User: Which surface does the binder cover on this target, a capsular polysaccharide biosynthesis protein from Alphaproteobacteria?

Target: MGEPYFLFPLQLDSDAQIRLHSPFAGIAHAIRLVVSSFAAHAPAGTRLVLKEHPLDNGVRDWRQITTDMAALFGVEDRVDYLAWGDIQAVTRGSQGVVTINSTSGTFALAAGVPVVVLGHAVYDIPELTYQGGLDGFWSAPMPPDPETFAAFRRVLVERCLIPGGFFSEDALDSVVHHAIVRLEGRNIKAD

Starting 88-residue minibinder: MREENLKRLAEKVEKLAEKTGDPELIKQVKRVRKLGASSSSIFPYVYLAEKIAEGKLPESYKEEALKILEEIKEEIGPEEFADYSVLN

Structure prediction before any mutation:
Amino acid sequence: MGEPYFLFPLQLDSDAQIRLHSPFAGIAHAIRLVVSSFAAHAPAGTRLVLKEHPLDNGVRDWRQITTDMAALFGVEDRVDYLAWGDIQAVTRGSQGVVTINSTSGTFALAAGVPVVVLGHAVYDIPELTYQGGLDGFWSAPMPPDPETFAAFRRVLVERCLIPGGFFSEDALDSVVHHAIVRLEGRNIKAD
Amino acid sequence: MREENLKRLAEKVEKLAEKTGDPELIKQVKRVRKLGASSSSIFPYVYLAEKIAEGKLPESYKEEALKILEEIKEEIGPEEFADYSVLN
């Protein structure tokens, strides 16, 4: 039986969503923030897993940056870095997911896994994501409300005309991204 | 040469942090120092220098930390530095 863990799936450092819709200049800042918060606030006996983006080009050594930050904050024995692996399985097995604003964060929501958003994302709303901030997330992660997620997904389908049938992870991410852009143009919950 | 320069700048940050007498900074220096040769990664030292510059410490420490940060920026370039720095 493995120790409970939280997951931080890394976005590409070049992802414009980071610069446009978050306070981070790149993912190195986010790694530092997440590791620092985990070290200070996560319950003893929990782990933090960072997952490399499958399209990462290897130019930056995110594993070394992760290791260095974990050492700096005294948690090197509790932080793991995964270069590969089944992201869906790792997400489902986690206690919660930390994301900057990845559109793939909706996969975690669909799996009923708690999510906290560090930047700005249209799915970052009450009853879907944790609203208490990163520092509180580790001890009190709350899963998304199934009814609220079903309503959110219905809005995506109605406004983005998602065809029935089987989807690849890439196709789903593209559809979700497109739907989020349309929803940002029309504030669904504020109306 | 780049690696050698960054190692010297990292040593400057370590000495500055120890000179401050701040228990948390000293603890963090000890942890980072255990990285050994792999400490050629400069990011922990950018963090430490920024903590010195942000802190309640005397202005001379802040000025020295900011000078070291500028030297690091010159060595790694402004784009990589912006990714590590929160003070900008």
């Amino acid at each position: 039986m493995g120790e409970p863990y939280f997951l931080f799936p890394l976005q590409l450092d070049s992802d414009a969503q980071i610069r446009l819709h978050s306070p981070f200049a790149g993912i190195a800042h986010a790694i530092r923030l997440v590791v620092s918060s985990f070290a200070a606030h996560a319950p003893a006996g929990t782990r933090l897993v960072l997952k490399e983006h499958p399209l990462d080009n290897g130019v930056r050594d995110w594993r070394q940056i992760t290791t260095d930050m974990a050492a700096l904050f005294g948690v090197e024995d509790r932080v793991d870095y995964l270069a590969w692996g089944d992201i869906q399985a790792v997400t489902r097995g986690s206690q919660g997911v930390v994301t900057i604003n990845s559109t793939s964060g909706t996969f975690a929501l669909a799996a009923g896994v708690p999510v906290v958003v560090l930047g700005h994302a249209v799915y970052d709303i009450p009853e879907l994501t944790y609203q208490g901030g990163l520092d509180g997330f580790w001890s009190a992660p709350m899963p998304p409300d199934p009814e609220t997620f079903a309503a959110f997904r219905r809005v995506l389908v109605e406004r983005c005309l998602i065809p029935g049938g089987f989807f690849s992870e890439d196709a789903l991410d593209s559809v979700v991204h497109h739907a989020i852009v349309r929803l940002e143009g029309r504030n669904i919950k504020a109306d | 040469m780049r690696e050698e320069n960054l190692k010297r700048l990292a040593e400057k940050v370590e000495k500055l942090a120890e000179k401050t007498g701040d228990p948390e900074l000293i603890k963090q220096v000890k942890r980072v120092r255990k990285l050994g040769a792999s400490s050629s990664s400069i990011f922990p030292y950018v963090y430490l220098a920024e903590k010195i510059a942000e802190g309640k410490l005397p202005e001379s420490y802040k000025e020295e930390a900011l000078k070291i940060l500028e030297e690091i920026k010159e060595e790694i370039g402004p784009e990589e530095f912006a990714d590590y720095s929160v003070l900008n």

Advisor: It covers two target helices and neighboring loops. A28, M69, L72 and F73 offer nonpolar surface, while R32, R60 and D68 supply charges. All structures and outcomes here are computed, with each modelled complex judged at its interface. Every variant is compared with the template, the leading design so far.

User: What does binder P44->D do? The proline, in helix 3, rests against target D68 and M69.

Advisor: Computed binding drops sharply, and no reliable complex emerges. Aspartate probably brings a repelling charge close to D68 while removing nonpolar contact with M69.

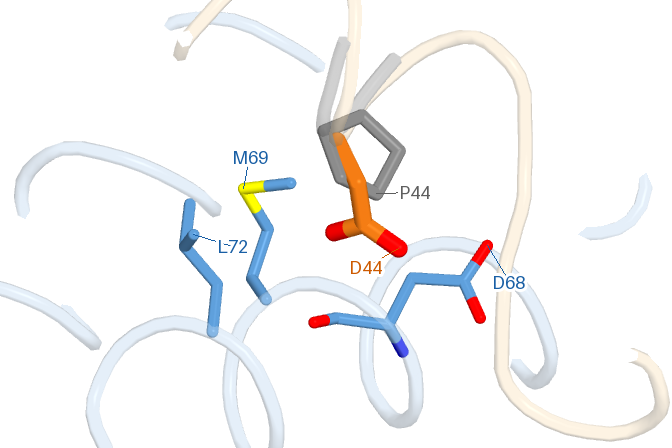
P44->D is overlaid on the earlier pose near D68, M69 and L72, with the old side chain gray, the new orange and target residues blue. Throughout, dashed lines are the polar contacts of just the one model drawn; some don't hold up in repeat predictions, and the text doesn't count them.

User: Binder R31, in helix 2, touches target A71 and G74 and hydrogen-bonds to the L72 backbone. What about R31->S?

Advisor: It is far inferior by the score, with the binder's placement uncertain. Serine is likely too short to reach those partners.

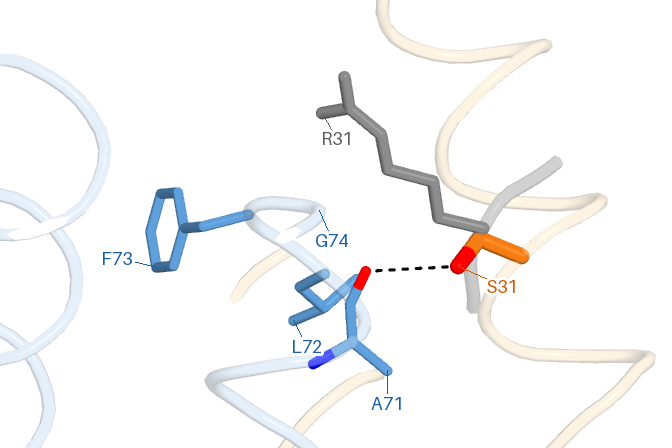
R31->S is shown with target A71, L72 and G74.

User: And Q28->E, where the binder's helix 2 meets target L72?

Advisor: That is predicted to be very harmful, leaving no trustworthy arrangement. The shape hardly changes, so the cost may lie in putting a charge against leucine.

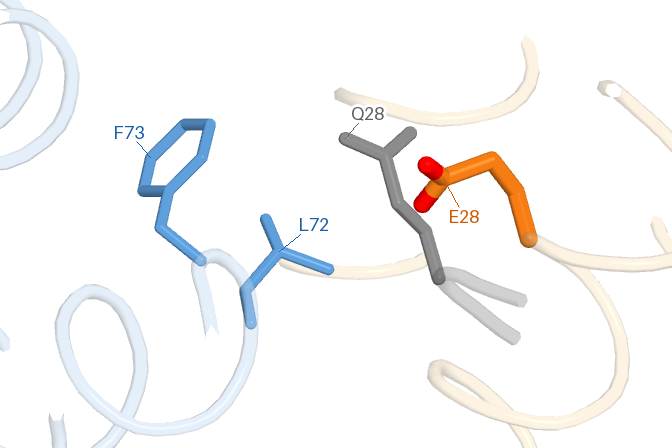
Q28->E appears beside target L72 and F73.

User: Binder F43, in helix 3, contacts target A28, R32, I65 and M69. How does F43->M fare?

Advisor: It outperforms by a wide margin in silico and becomes the template. Methionine keeps A28, R32 and M69 but gives up I65, and binder V86 leaves target H29. Lost contacts don't explain a gain, though a flexible chain may fit where the ring was crowded.

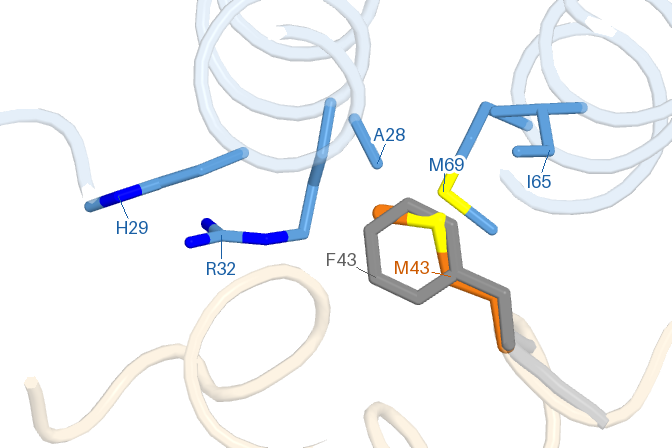
F43->M is drawn among target A28, R32, I65 and M69.

User: On the same helix, Y47 lies against target R32, L72 and F73. What follows from Y47->F?

Advisor: Computed binding falls steeply, and the complex is poorly defined. Only the hydroxyl is removed, and it has no modelled hydrogen bond to the target, so the contacts leave this unexplained.

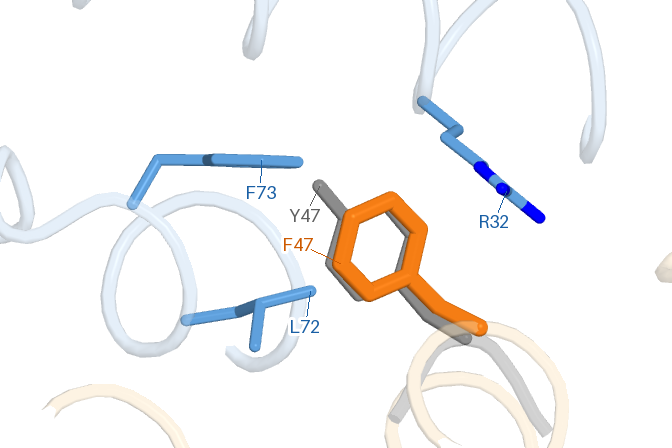
Y47->F is shown with target R32, L72 and F73.

User: Binder D83, in helix 5, forms a salt bridge with target R60 and hydrogen-bonds to the backbone of G26, A28 and H29, but sits near the like-charged D13. What about D83->N?

Advisor: It underperforms badly in silico. Asparagine hydrogen-bonds to D13 and keeps a backbone-to-backbone bond with H29, but loses the salt bridge and the other backbone bonds. Binder S41 also loses a bond to target D68. Despite new contacts elsewhere, including binder E50 with target R32, the carboxylate's network seems worth more than relief from D13.

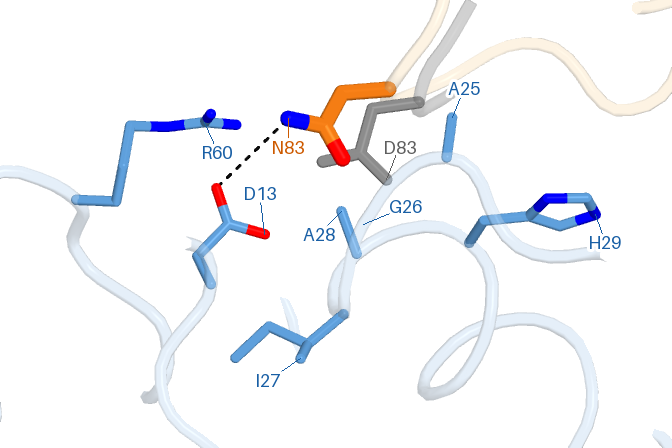
D83->N is pictured with target D13, G26, A28, H29 and R60.

User: Binder loop residue S40 only grazes target Q64 and D68. What does S40->Y do?

Advisor: The replacement is predicted to be harmful. Tyrosine finds no lasting partner, so its bulk apparently adds nothing. Binder E80 and Y84 gain contacts with target R60, and the reason for the decline is unclear.

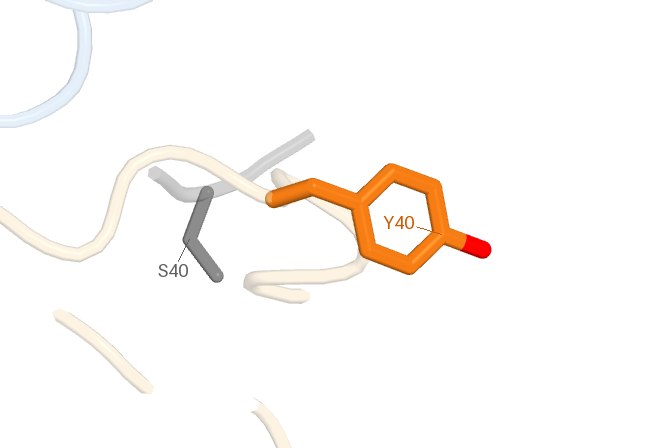
S40->Y is shown with the old binder laid onto the new pose and no target residue near enough to draw.

User: And D83->W, at the binder aspartate that holds target R60 and the backbone around A28?

Advisor: It is much inferior by the score, without a dependable binding position. Tryptophan cannot reproduce the charged network and may be too large for the site.

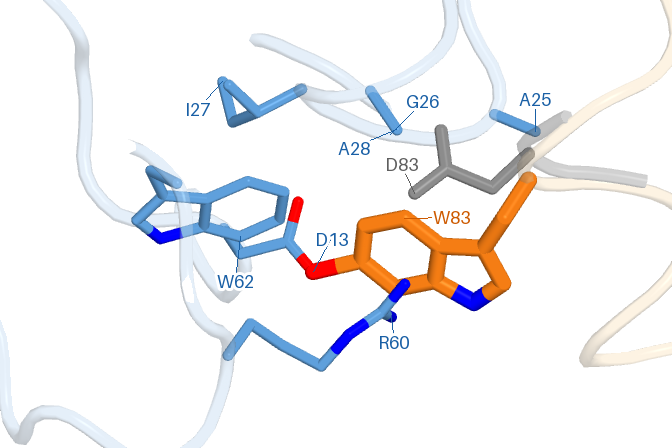
D83->W appears near target D13, G26, A28, R60 and W62.

User: Binder loop residue S41 hydrogen-bonds to target D68 through both side chain and backbone. What happens with S41->R?

Advisor: Computed binding goes up, and this variant is the new template. Arginine lies along D68 and forms a salt bridge, plausibly a stronger pairing than serine's. Binder S40 gains a hydrogen bond to target Q64, and E50 a salt bridge with target R32. Binder R31 now leans on target L72, while L48 leaves it.

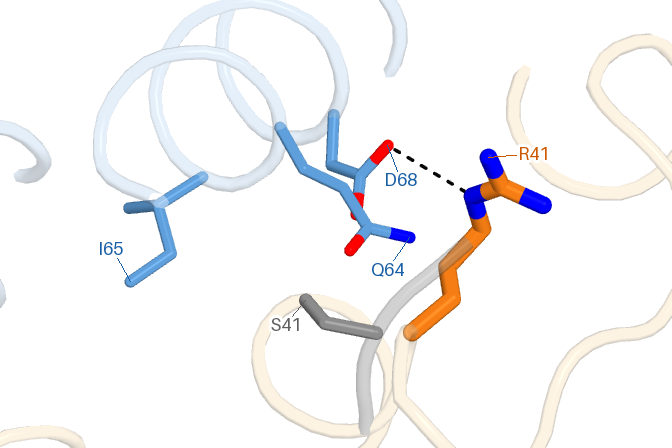
S41->R is drawn with target Q64, I65 and D68.

User: What about Q28->W, at the binder glutamine touching target L72?

Advisor: It underperforms heavily in silico. Tryptophan still touches L72, but binder V32 no longer does, and binder E50 and Y84 lose their bonds to target R32. The large ring may push the binder out of register.

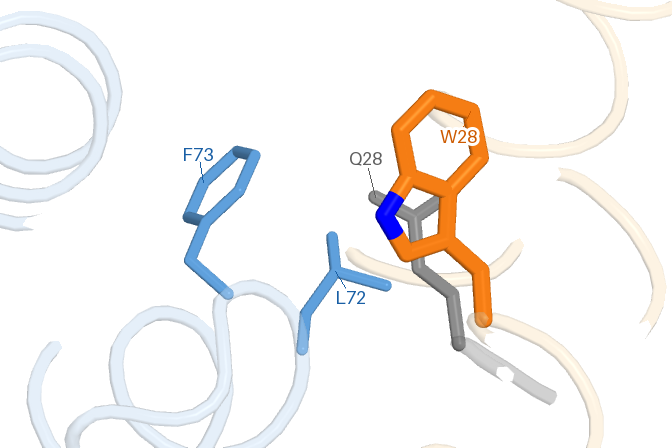
Q28->W is shown beside target L72 and F73.

User: Binder R31 now contacts target A71, L72 and G74, still bonding to the L72 backbone. How does R31->L do?

Advisor: It is predicted to be severely harmful, and the binder has no convincing placement. Leucine offers nonpolar surface but no side-chain hydrogen bond. Together with serine, it suggests this position needs both reach and a donor.

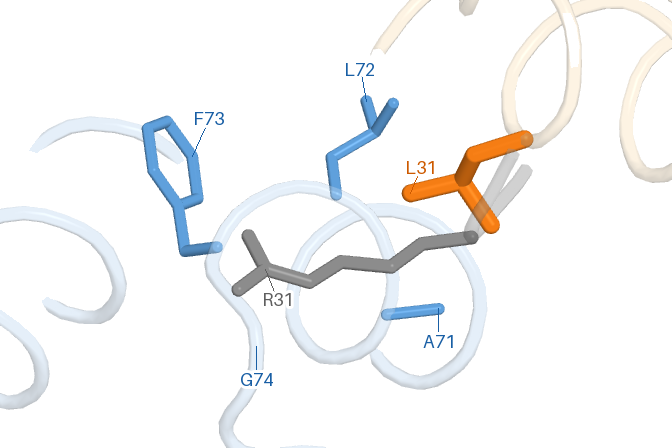
R31->L is pictured with target A71, L72 and G74.

User: And Q28->H, again replacing the binder glutamine against target L72?

Advisor: Computed binding goes down a long way. Histidine keeps that contact and adds a hydrogen bond to the L72 backbone, while binder Y84 gains contact with target R60. These additions don't account for the loss.

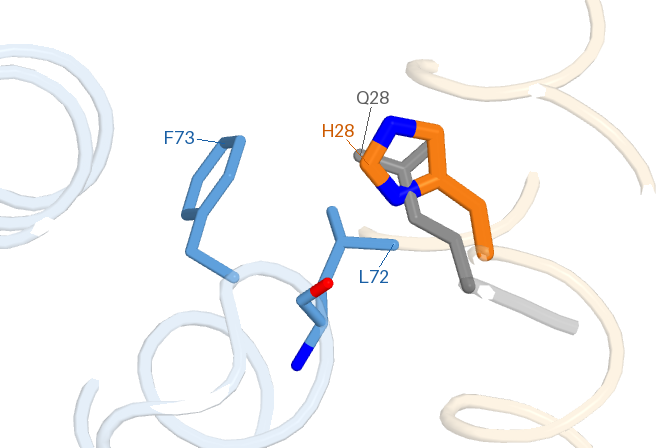
Q28->H appears with target L72 and F73.

User: Binder Y47 now spans target R32, M69, L72 and F73. What does Y47->D give?

Advisor: A far inferior design by the score. Aspartate forms a salt bridge with R32 and still touches L72, but loses M69 and F73. The charge pair probably cannot repay uncovering that nonpolar patch.

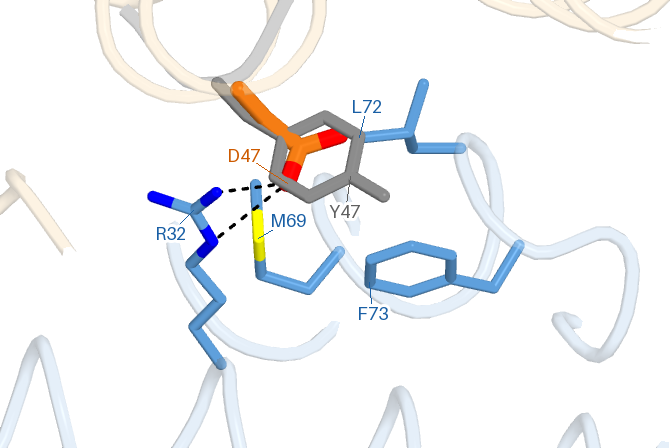
Y47->D is drawn among target R32, M69, L72 and F73.

User: How about Q28->F, at the same binder contact with target L72?

Advisor: It underperforms in silico, though less than the other replacements here. Phenylalanine reaches both L72 and F73, but binder R31 loses target A71 and binder V32 loses L72. The ring seems to gain contact at its neighbors' expense.

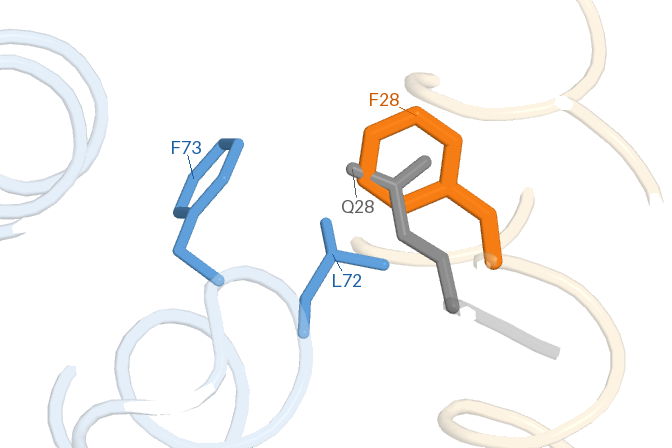
Q28->F is shown next to target L72 and F73.

User: Binder R41 lies along target D68 and pairs with its charge. What about R41->T?

Advisor: Computed binding declines. Threonine touches Q64 and hydrogen-bonds to D68 much as serine did, but the salt bridge is gone. Among several nearby shifts, binder S40 loses its bond to target Q64 and S39 gains one. Both comparisons point to a preference for positive charge beside D68.

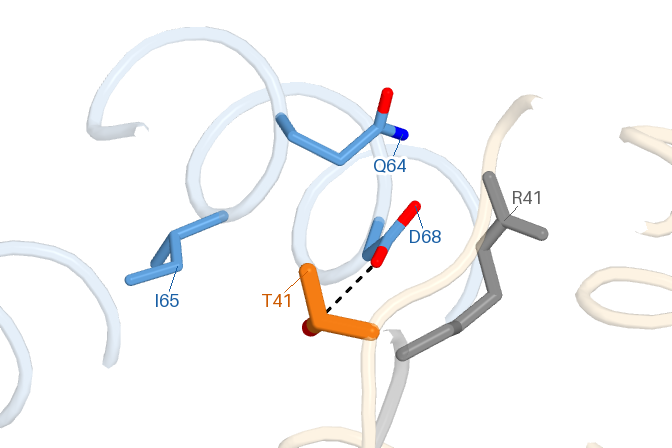
R41->T is pictured with target Q64, I65 and D68.

User: Binder loop residue S85 just brushes target H29 and R32. What does S85->D do?

Advisor: The prediction is that it is very harmful. Aspartate makes no stable contact, even with R32 nearby, and binder D83 loses its side-chain bonds to the backbone of target A28 and H29. A second negative charge may disturb that anchor.

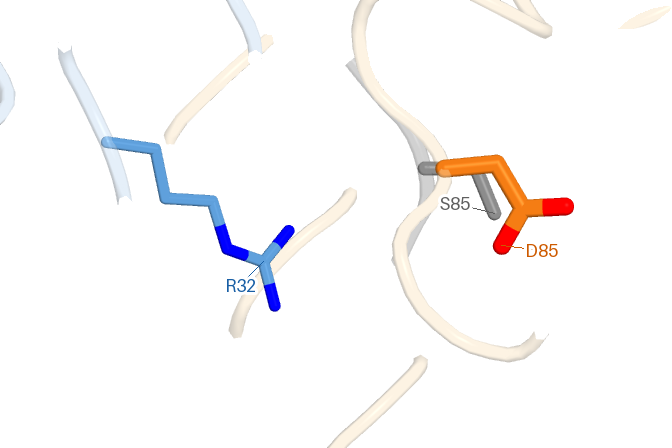
S85->D appears near target R32.

User: Binder M43 touches target A28, R32 and M69. How does M43->A compare?

Advisor: It is predicted to be harmless, about level with the template, which stays unchanged. Alanine only skims M69. Binder E50 loses its salt bridge and R31 some contact with target L72, while binder L48 and Y84 gain contacts with target L72 and R60, respectively. Methionine's earlier advantage may therefore come mostly from removing phenylalanine.

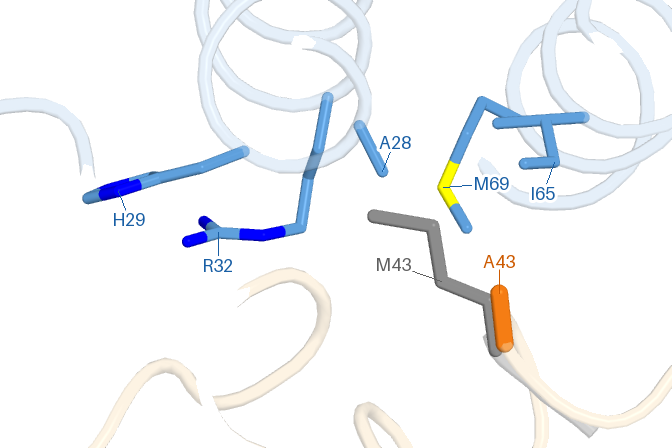
M43->A is drawn with target A28, R32, I65 and M69.

User: Which design comes out ahead overall?

Advisor: The one carrying F43->M and S41->R. It far outperforms the start in silico, with a confidently predicted interface, although real binding is unknown.

Final sequence: MREENLKRLAEKVEKLAEKTGDPELIKQVKRVRKLGASSSRIMPYVYLAEKIAEGKLPESYKEEALKILEEIKEEIGPEEFADYSVLN

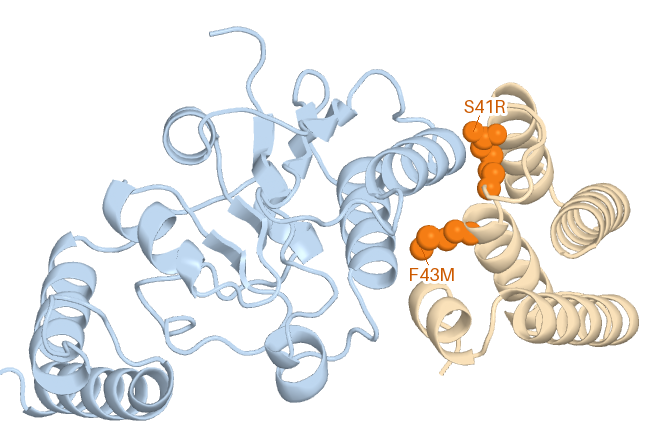
The final complex shows the target in pale blue, the binder in pale orange and the changed side chains as orange spheres.

User: What does this target want from a binder?

Advisor: The predictions favor covering the patch around target L72 with binder Q28, R31, V32, L35 and Y47. Glutamine leads the residues tried at 28, arginine offers reach and a backbone hydrogen bond at 31, and at 47 even phenylalanine cannot stand in for tyrosine.

Around target D68, they favor a positive side chain at binder 41 and proline over an acid at 44. Binder 43 does well with flexible methionine or small alanine. At the other end, binder D83 appears to anchor the interface through target R60 and the backbone around A28.

The predictions argue against acids at binder 28, 44, 47 and 85, aromatic rings at 28, 40, 43 and 83, and removing the charge at 31, 41 or 83. An added hydrogen bond or salt bridge does not by itself mean better computed binding, especially when it costs existing contacts.